# Mutations in a minibinder against a Bacteroidota SPOR domain-containing protein

## The starting design

The starting design was a helical minibinder of 66 residues, modelled with its second and third helices against a SPOR domain-containing protein from Bacteroidota. All structures and binding changes described here came from computational prediction, with no laboratory measurement.

Target sequence: MAKIAVKTYKEAVEATPDVKNCFQAGLSGLGTNSTKVNAVNTRLFNGSVNIDLCTATKYANENRWDYSFGYNDKAYFIEVHPANTSEVDVVIKKLQWLKNWLSSQAPELNKIKAQTPYYWIQSGKGAILPGSNQARKVAQAGIKPMPSLRLS

Starting binder sequence: SKARELLEEMKRYLKEYKDKMSPDDLKEMKNWIAYFAYWEGTPDMPEFLSQMKMFLDEVKAKVAAQ

The two are predicted to dock like this:
């Protein structure tokens, strides 16, 4: 049986030149947004990275993603962003940046991503997207807003 | 469907217990209800439902403890 070499979350961050010096314990990399991420077993959090801040110099004019964190040694990627209709295209561009960055610059993080690894977490006042056309655009975007994250 | 049953359960709970919920929980429950349509019919719907149910159960426990 072939061995699969799988890194821990911390090892995968340390193997990623763009973010290796930005590893933070627990959810500390999310700053005040750490309250938007909850879990049944908080001991399973493996650390976190503020991707946006850590990559800002190298990727200054790009649609950088906000955060990553590890849970049960799987990588999760969250964007904290207003959830109104006008922001859908912004979050789609950020997700495209993230997927390209993972494949080209962060392959070890990409290898350990969770089954459902990408989340858009609502920020600000509750924004209700009007009409079925807006709902269709969000449904087709490959990413949808949630009020908060609760991991089991 | 089980998804729609959870949605209707949450709507009924909101209507009945809104005055017993914290402002933050009330706002979040309204948002879970509003975002349901975005997730319905997508491959990630089971994960959304799991988290939606965990939120509802947390609120019920808080209200029951008052």
């Amino acid at each position: 049986m072939a061995k699969i070499a799988v890194k821990t979350y911390k090892e995968a961050v340390e193997a990623t030149p763009d973010v290796k010096n930005c590893f933070q314990a627990g959810l500390s990399g999310l700053g005040t947004n750490s309250t938007k991420v909850n879990a049944v077993n908080t001991r399973l959090f493996n650390g976190s990275v503020n991707i946006d801040l850590c990559t800002a110099t190298k990727y200054a004019n790009e649609n950088r993603w906000d955060y990553s964190f590890g849970y049960n040694d799987k990588a999760y990627f969250i964007e904290v962003h207003p959830a109104n209709t006008s922001e859908v295209d912004v979050v789609i561009k950020k997700l495209q940046w993230l997927k390209n960055w993972l494949s080209s610059q962060a392959p070890e993080l990409n290898k350990i991503k969770a089954q459902t690894p990408y989340y858009w977490i609502q920020s600000g006042k509750g924004a209700i997207l009007p009409g079925s056309n807006q709902a269709r655009k969000v449904a087709q975007a490959g990413i949808k807003p949630m009020p908060s994250l609760r991991l089991s | 469907s089980k998804a729609r049953e959870l949605l209707e359960e949450m709507k009924r709970y909101l209507k009945e217990y809104k005055d017993k919920m914290s402002p933050d929980d009330l706002k979040e429950m309204k948002n879970w209800i509003a975002y349901f349509a975005y997730w319905e019919g997508t491959p990630d719907m089971p994960e959304f439902l799991s988290q939606m149910k965990m939120f509802l159960d947390e609120v019920k426990a808080k209200v029951a403890a008052q």

On the binder's second helix, Trp32, Tyr35, Tyr38 and Trp39 covered the target segment from Lys144 to Pro147, while Asn31 and Tyr35 hydrogen-bonded to target Gln122. The third helix met target Met146 and Arg150, and the arginine formed salt bridges with binder Glu28 and Glu58. Each variant was built on the best design so far and compared with it.

## Asp24 to Lys, Asn31 to Leu

Lysine in place of Asp24, with leucine in place of Asn31, was predicted to strengthen binding, and both were kept. Position 24, on the second helix, had no steady target contact in either form. Leu31 gave up the asparagine's hydrogen bond to target Gln122 and lay against that residue and Pro147. A nonpolar side chain may suit the proline ring, though either mutation could have supplied the gain.

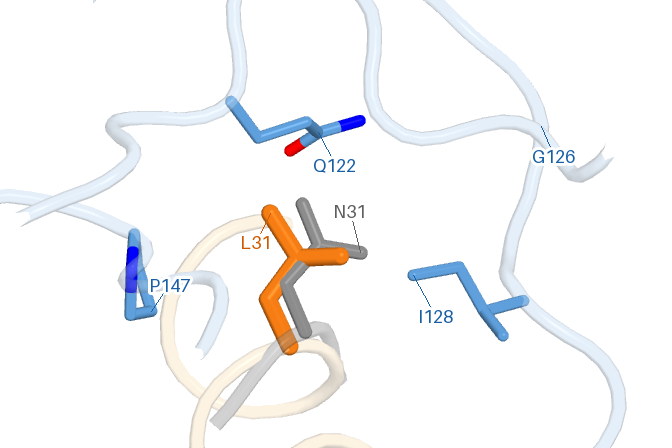
Leucine in place of Asn31 near target Gln122 and Pro147, with the old side chain gray, the new one orange and target residues blue. Only one of the repeated predictions is pictured each time, with dashes for its possible hydrogen bonds; some don't hold up in repeat predictions, and the text doesn't count them.

## Leu31 to Ala, Tyr35 to Asn, Glu58 to Leu

Alanine in place of Leu31, asparagine in place of Tyr35 and leucine in place of Glu58 ranked far worse and were discarded. Ala31 reached only target Pro147. Asn35 hydrogen-bonded to target Gln122 but lacked the ring's broad contact with Pro145, Met146 and Pro147. Leu58 hardly reached target Arg150, which also lost its salt bridge to binder Glu28. Reduced packing and lost charge pairing probably both contributed.

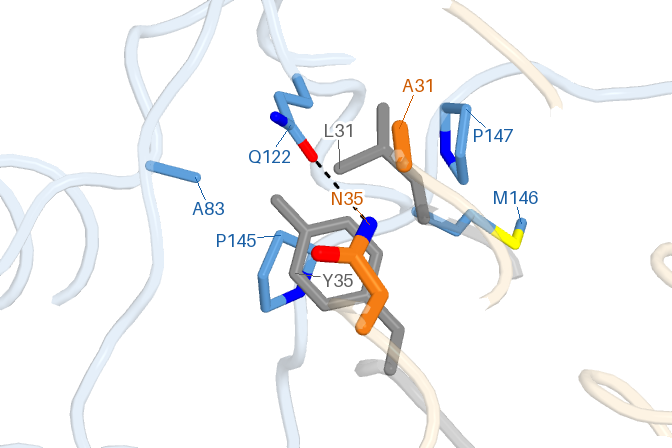
Asparagine in place of Tyr35 and alanine in place of Leu31, near target Gln122, Pro145, Met146 and Pro147.

## Tyr38 to Pro, Glu47 to Lys

With proline in place of Tyr38 and lysine in place of Glu47, the variant came out far behind in the prediction and was dropped. It could not be placed reliably on the target. Tyr38 had rested against target Ile128, Ala135 and Pro145 and hydrogen-bonded to the Ile128 backbone, while Glu47, on the third helix, had touched target Thr116. Proline disrupts helices, but the charge reversal may also have mattered.

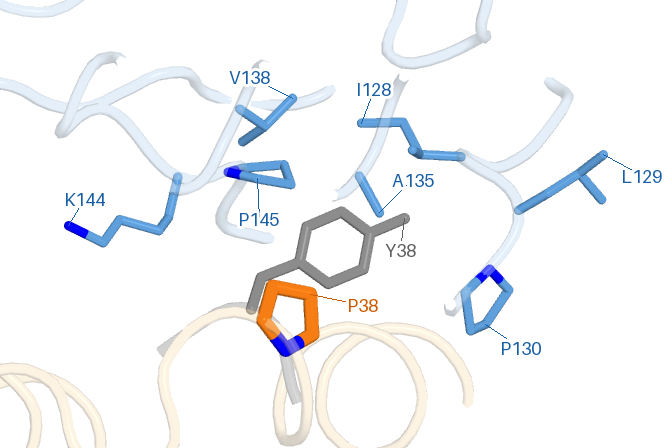
Proline in place of Tyr38, with the variant laid onto the earlier pose near target Ile128, Ala135 and Pro145.

## Leu31 to Lys, Tyr38 to Leu, Trp39 to Ala

Lysine in place of Leu31, leucine in place of Tyr38 and alanine in place of Trp39 underperformed severely in silico and were rejected. No dependable binding position emerged. The mutations put a charge where leucine had met target Pro147 and removed neighboring aromatic rings, including the tryptophan that had hydrogen-bonded to the target's Pro145 backbone. Their separate effects were unresolved.

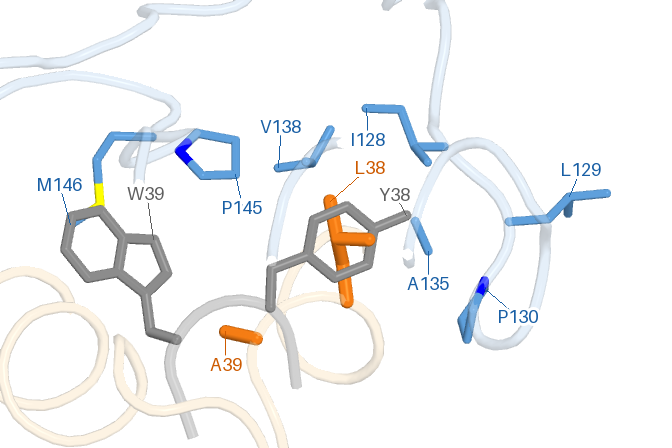
Leucine in place of Tyr38 and alanine in place of Trp39, near target Ile128, Ala135, Pro145 and Met146.

## Leu14 to Met, Lys27 to Gln, Trp39 to Tyr

Methionine in place of Leu14, glutamine in place of Lys27 and tyrosine in place of Trp39 ranked better, giving a new best design so far. Position 14, on the first helix, stayed out of steady contact. Gln27 newly touched target Lys125, perhaps because like charges no longer repelled. Tyr39 preserved the tryptophan's contact with target Lys144 and its hydrogen bond to the Pro145 backbone.

The hydrogen bond to the target's Ile128 backbone passed from binder Tyr38 to Tyr35, and binder Glu47 gained one to target Tyr119 as Asp44 lost one to target Thr116. No single mutation could be credited.

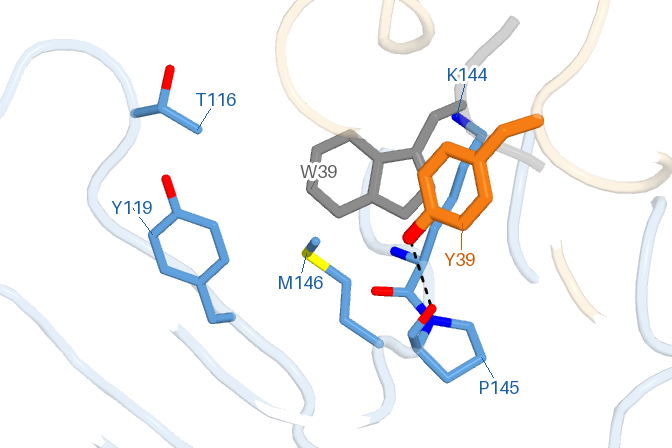
Tyrosine in place of Trp39, near target Lys144, Pro145 and Met146.

## Tyr39 to Met

Methionine in place of Tyr39 was predicted to weaken binding greatly, so tyrosine stayed. Methionine still touched target Lys144 but had no side-chain donor for the Pro145 backbone. Binder Tyr35 also lost its hydrogen bond to target Ile128. Packing alone appeared insufficient at position 39.

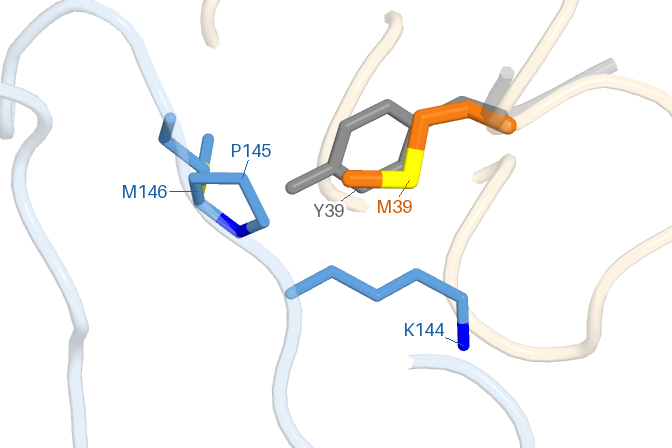
Methionine in place of Tyr39, beside target Lys144, Pro145 and Met146.

## Ala34 to Lys, Phe48 to Tyr, Phe55 to Leu

The variant with lysine in place of Ala34, tyrosine in place of Phe48 and leucine in place of Phe55 ranked much worse and was set aside. Lys34 lost the alanine's faint contact with target Ala127. On the third helix, Tyr48 met target Pro147 where phenylalanine had grazed Met146, and Leu55 remained against Arg150. Binder Gln51 left target Met146, and Tyr35 lost its bond to target Ile128. These shifts suggested a disturbed fit without identifying the cause.

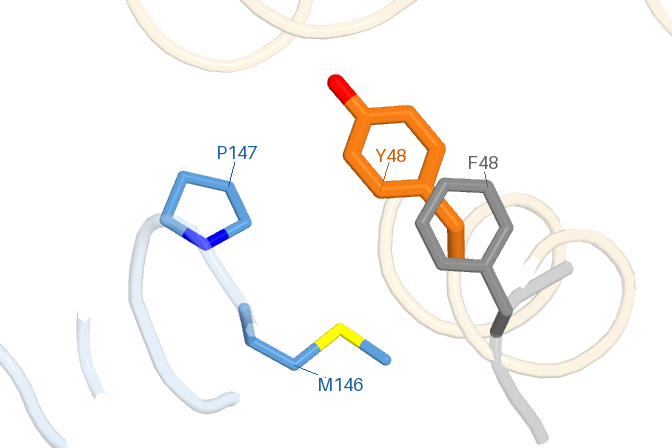
Tyrosine in place of Phe48, near target Met146 and Pro147.

## Tyr38 to Lys

Lysine in place of Tyr38 came out far behind in the prediction and was not retained. The model found no convincing placement for this variant. The tyrosine had lain among target Ile128, Pro130, Ala135, Lys144 and Pro145, a mostly nonpolar patch with a positive charge at its edge. A flexible, positively charged chain was probably a poor substitute for the ring.

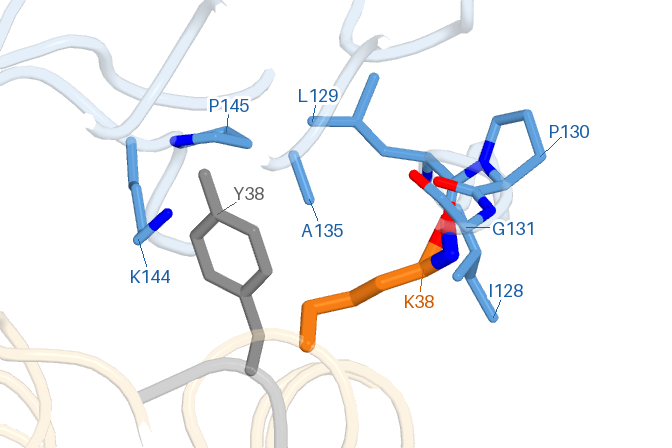
Lysine in place of Tyr38, near target Ile128, Pro130, Ala135, Lys144 and Pro145.

## Glu28 to His

Histidine in place of Glu28 underperformed by a wide margin in silico, and glutamate was kept. From the second helix, Glu28 had hydrogen-bonded to target Ser148 and formed a salt bridge with Arg150. The largely neutral histidine did neither and settled against Pro147, while binder Phe55 also lost contact with the arginine. The negative charge seemed to help organize this part of the interface.

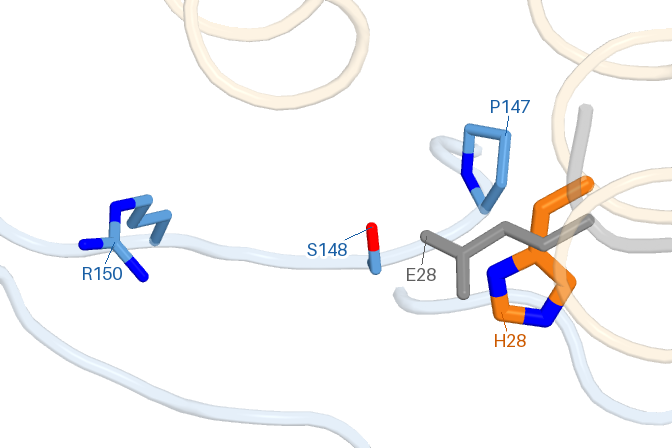
Histidine in place of Glu28, near target Pro147, Ser148 and Arg150.

## Glu28 to Gln, Tyr38 to Phe, Glu47 to Asp

Glutamine in place of Glu28, phenylalanine in place of Tyr38 and aspartate in place of Glu47 ranked far worse, and none was adopted. Like histidine, Gln28 traded target Ser148 and Arg150 for Pro147, and binder Phe55 again left the arginine. Phe38 retained only target Ile128 and Ala135. The shorter Asp47 still hydrogen-bonded to target Tyr119 but no longer packed against it. Conservative mutations thus thinned several contacts at once.

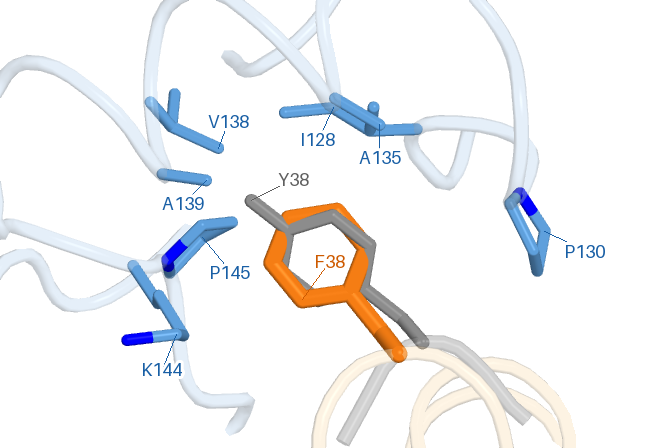
Phenylalanine in place of Tyr38, near target Ile128, Pro130, Ala135 and Pro145.

## Phe55 to Lys

Lysine in place of Phe55 was predicted to weaken binding sharply and was discarded. Phenylalanine had lain against target Arg150, whereas lysine made no lasting contact, and the salt bridge from binder Glu28 disappeared. Repulsion between the lysine and the arginine was a plausible cause.

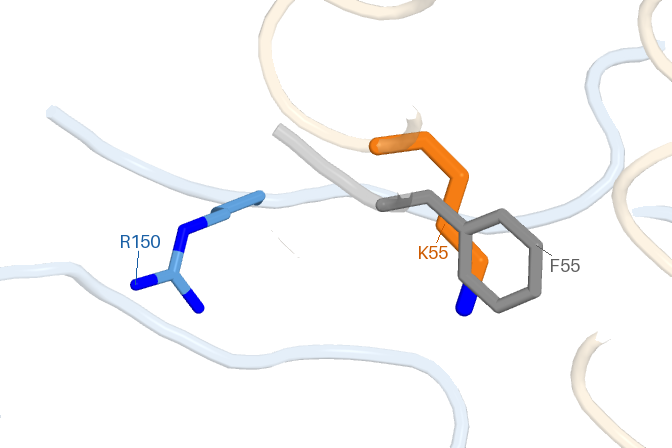
Lysine in place of Phe55, near target Arg150.

## Phe55 to Leu, Glu58 to Asp

With leucine in place of Phe55 and aspartate in place of Glu58, the variant ranked worse and was not carried forward. Leu55 still met target Arg150, and Asp58 kept the salt bridge but lost the longer glutamate's packing. Binder Tyr35 also lost its hydrogen bond to target Gln122. Preserving the charge was not enough in this combination.

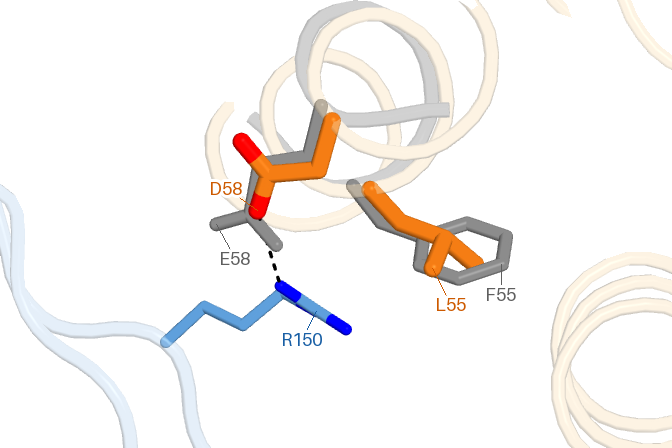
Aspartate in place of Glu58 and leucine in place of Phe55, beside target Arg150.

## Tyr39 to Thr

Threonine in place of Tyr39 came out far behind in the prediction and was rejected. The binder's position on the target became uncertain. Although threonine has a hydroxyl, it was probably too short to reproduce the tyrosine's bond to the target's Pro145 backbone or its contact with Lys144.

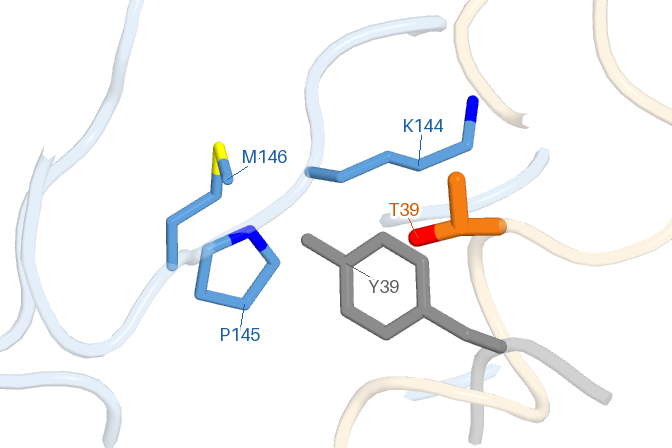
Threonine in place of Tyr39, near target Lys144, Pro145 and Met146.

## Glu28 to Lys, Tyr39 to Phe, Phe55 to Ala

Lysine in place of Glu28, phenylalanine in place of Tyr39 and alanine in place of Phe55 underperformed heavily in silico and were dropped. Lys28 lost target Ser148 and Arg150 and only brushed Pro147, while Ala55 no longer reached the arginine. Phe39 lay against target Lys144 and Met146 but lacked the hydroxyl for bonding to Pro145. Any of these losses could have contributed.

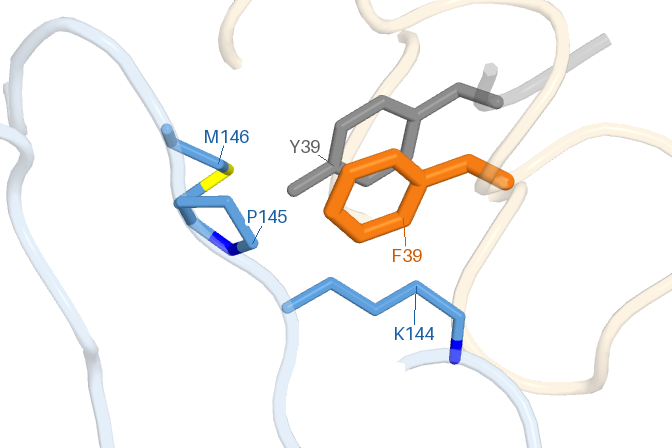
Phenylalanine in place of Tyr39, beside target Lys144, Pro145 and Met146.

## Phe55 to Thr

Threonine in place of Phe55 ranked about the same, so the best design so far was unchanged. Threonine stayed against target Arg150 and added a hydrogen bond to it, which may have offset its smaller surface. An aromatic ring therefore appeared dispensable here.

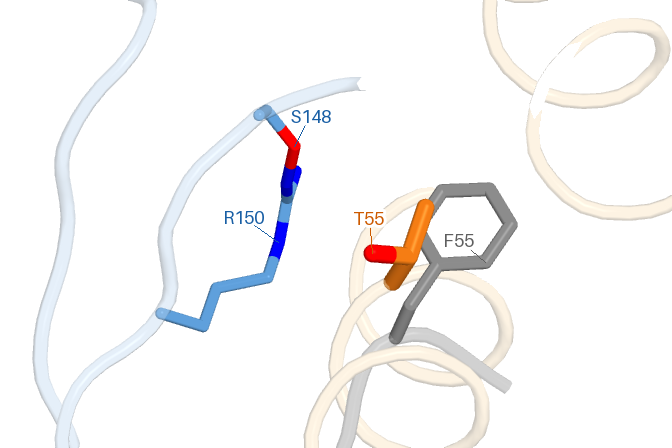
Threonine in place of Phe55, near target Ser148 and Arg150.

## Met21 to Ile

Isoleucine in place of Met21 outperformed the best design so far in silico and was carried forward. Neither side chain, in the loop before the second helix, made steady contact with the target. The contacts did not explain the gain, though an effect on the binder's own fold was possible.

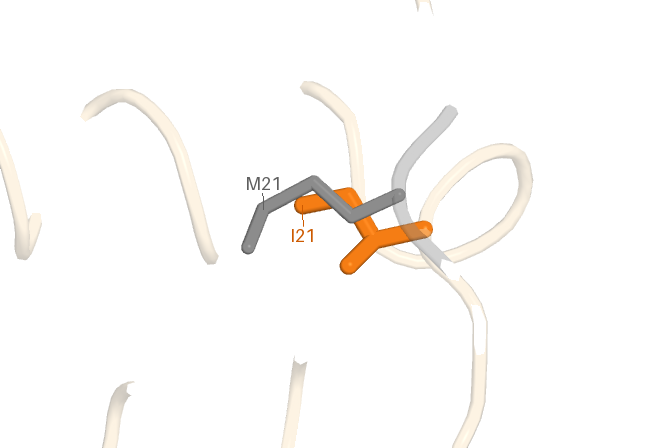
Isoleucine in place of Met21, with no target residue close enough to be drawn.

## Tyr39 to His

Histidine in place of Tyr39 ranked far worse and was not kept. In the best design so far, the tyrosine had touched target Met146 and hydrogen-bonded to the Pro145 backbone. Histidine met only Lys144, which lost its salt bridge to binder Asp44. The smaller ring can donate a hydrogen bond but may have lacked the reach or geometry.

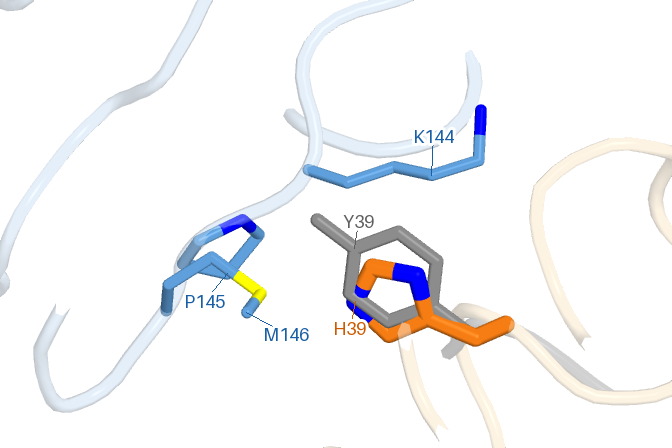
Histidine in place of Tyr39 near target Lys144, Pro145 and Met146, with the old binder laid onto the new pose.

## Tyr39 to Glu

Glutamate in place of Tyr39 was predicted to weaken binding substantially, and tyrosine was retained. Glutamate formed a salt bridge with target Lys144 but lost the Pro145 hydrogen bond and the Met146 contact. Binder Tyr38 and Phe48 also left target Pro145 and Met146, respectively. The new charge pair apparently could not compensate.

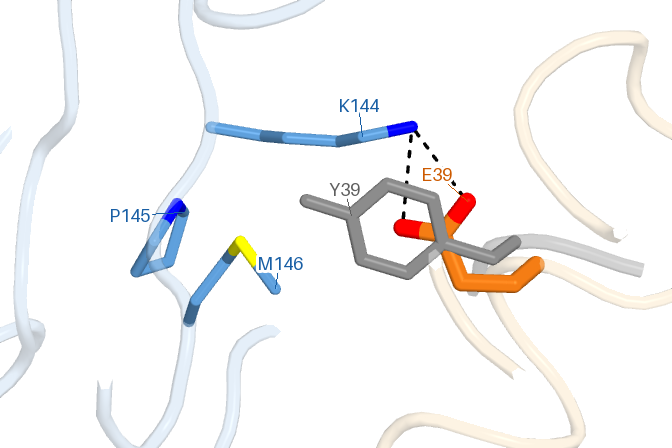
Glutamate in place of Tyr39, beside target Lys144, Pro145 and Met146.

## The final design

The best design overall carried Met14, Ile21, Lys24, Gln27, Leu31 and Tyr39. It ranked far better than the starting design, and its interface was predicted with confidence.

Final binder sequence: SKARELLEEMKRYMKEYKDKISPKDLQEMKLWIAYFAYYEGTPDMPEFLSQMKMFLDEVKAKVAAQ

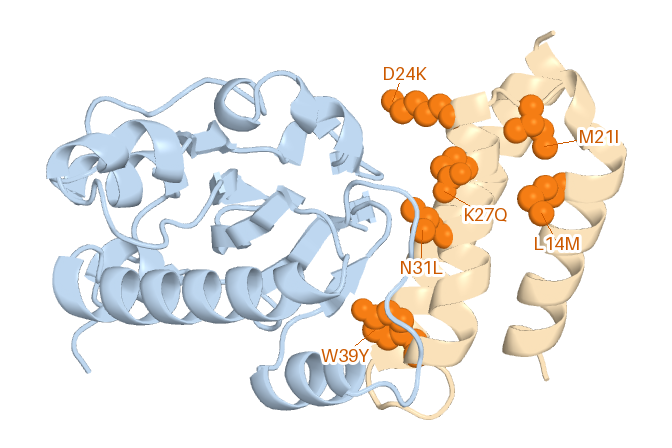
The final complex, with the target pale blue, the binder pale orange and side chains that differ from the start as orange spheres.

## What the target wants from a binder

The predictions favored aromatic residues on the binder's second helix along the target's Pro145 to Pro147 segment: Trp32, Tyr35, Tyr38 and Tyr39. Position 39 appeared to need a large ring able to hydrogen-bond to the Pro145 backbone, as tyrosine and tryptophan did. Methionine, threonine, histidine and glutamate each ranked far worse there, as did lysine at position 38. Tyr35, which bonded to target Gln122 and Ile128, was changed only in combination, and Trp32 was never varied.

Around target Arg150, the predictions favored glutamate at binder position 28 and, less conclusively, at 58. Position 55 accepted an uncharged side chain that kept contact with the arginine, either phenylalanine or threonine. Binder Gln27, Leu31, Asp44, Glu47, Phe48, Gln51 and Met54 completed the modelled interface, although none was tested alone. The predictions argued against positive charge beside target Arg150, against shrinking the central aromatic side chains, and against trading the Pro145 hydrogen bond for a salt bridge to Lys144.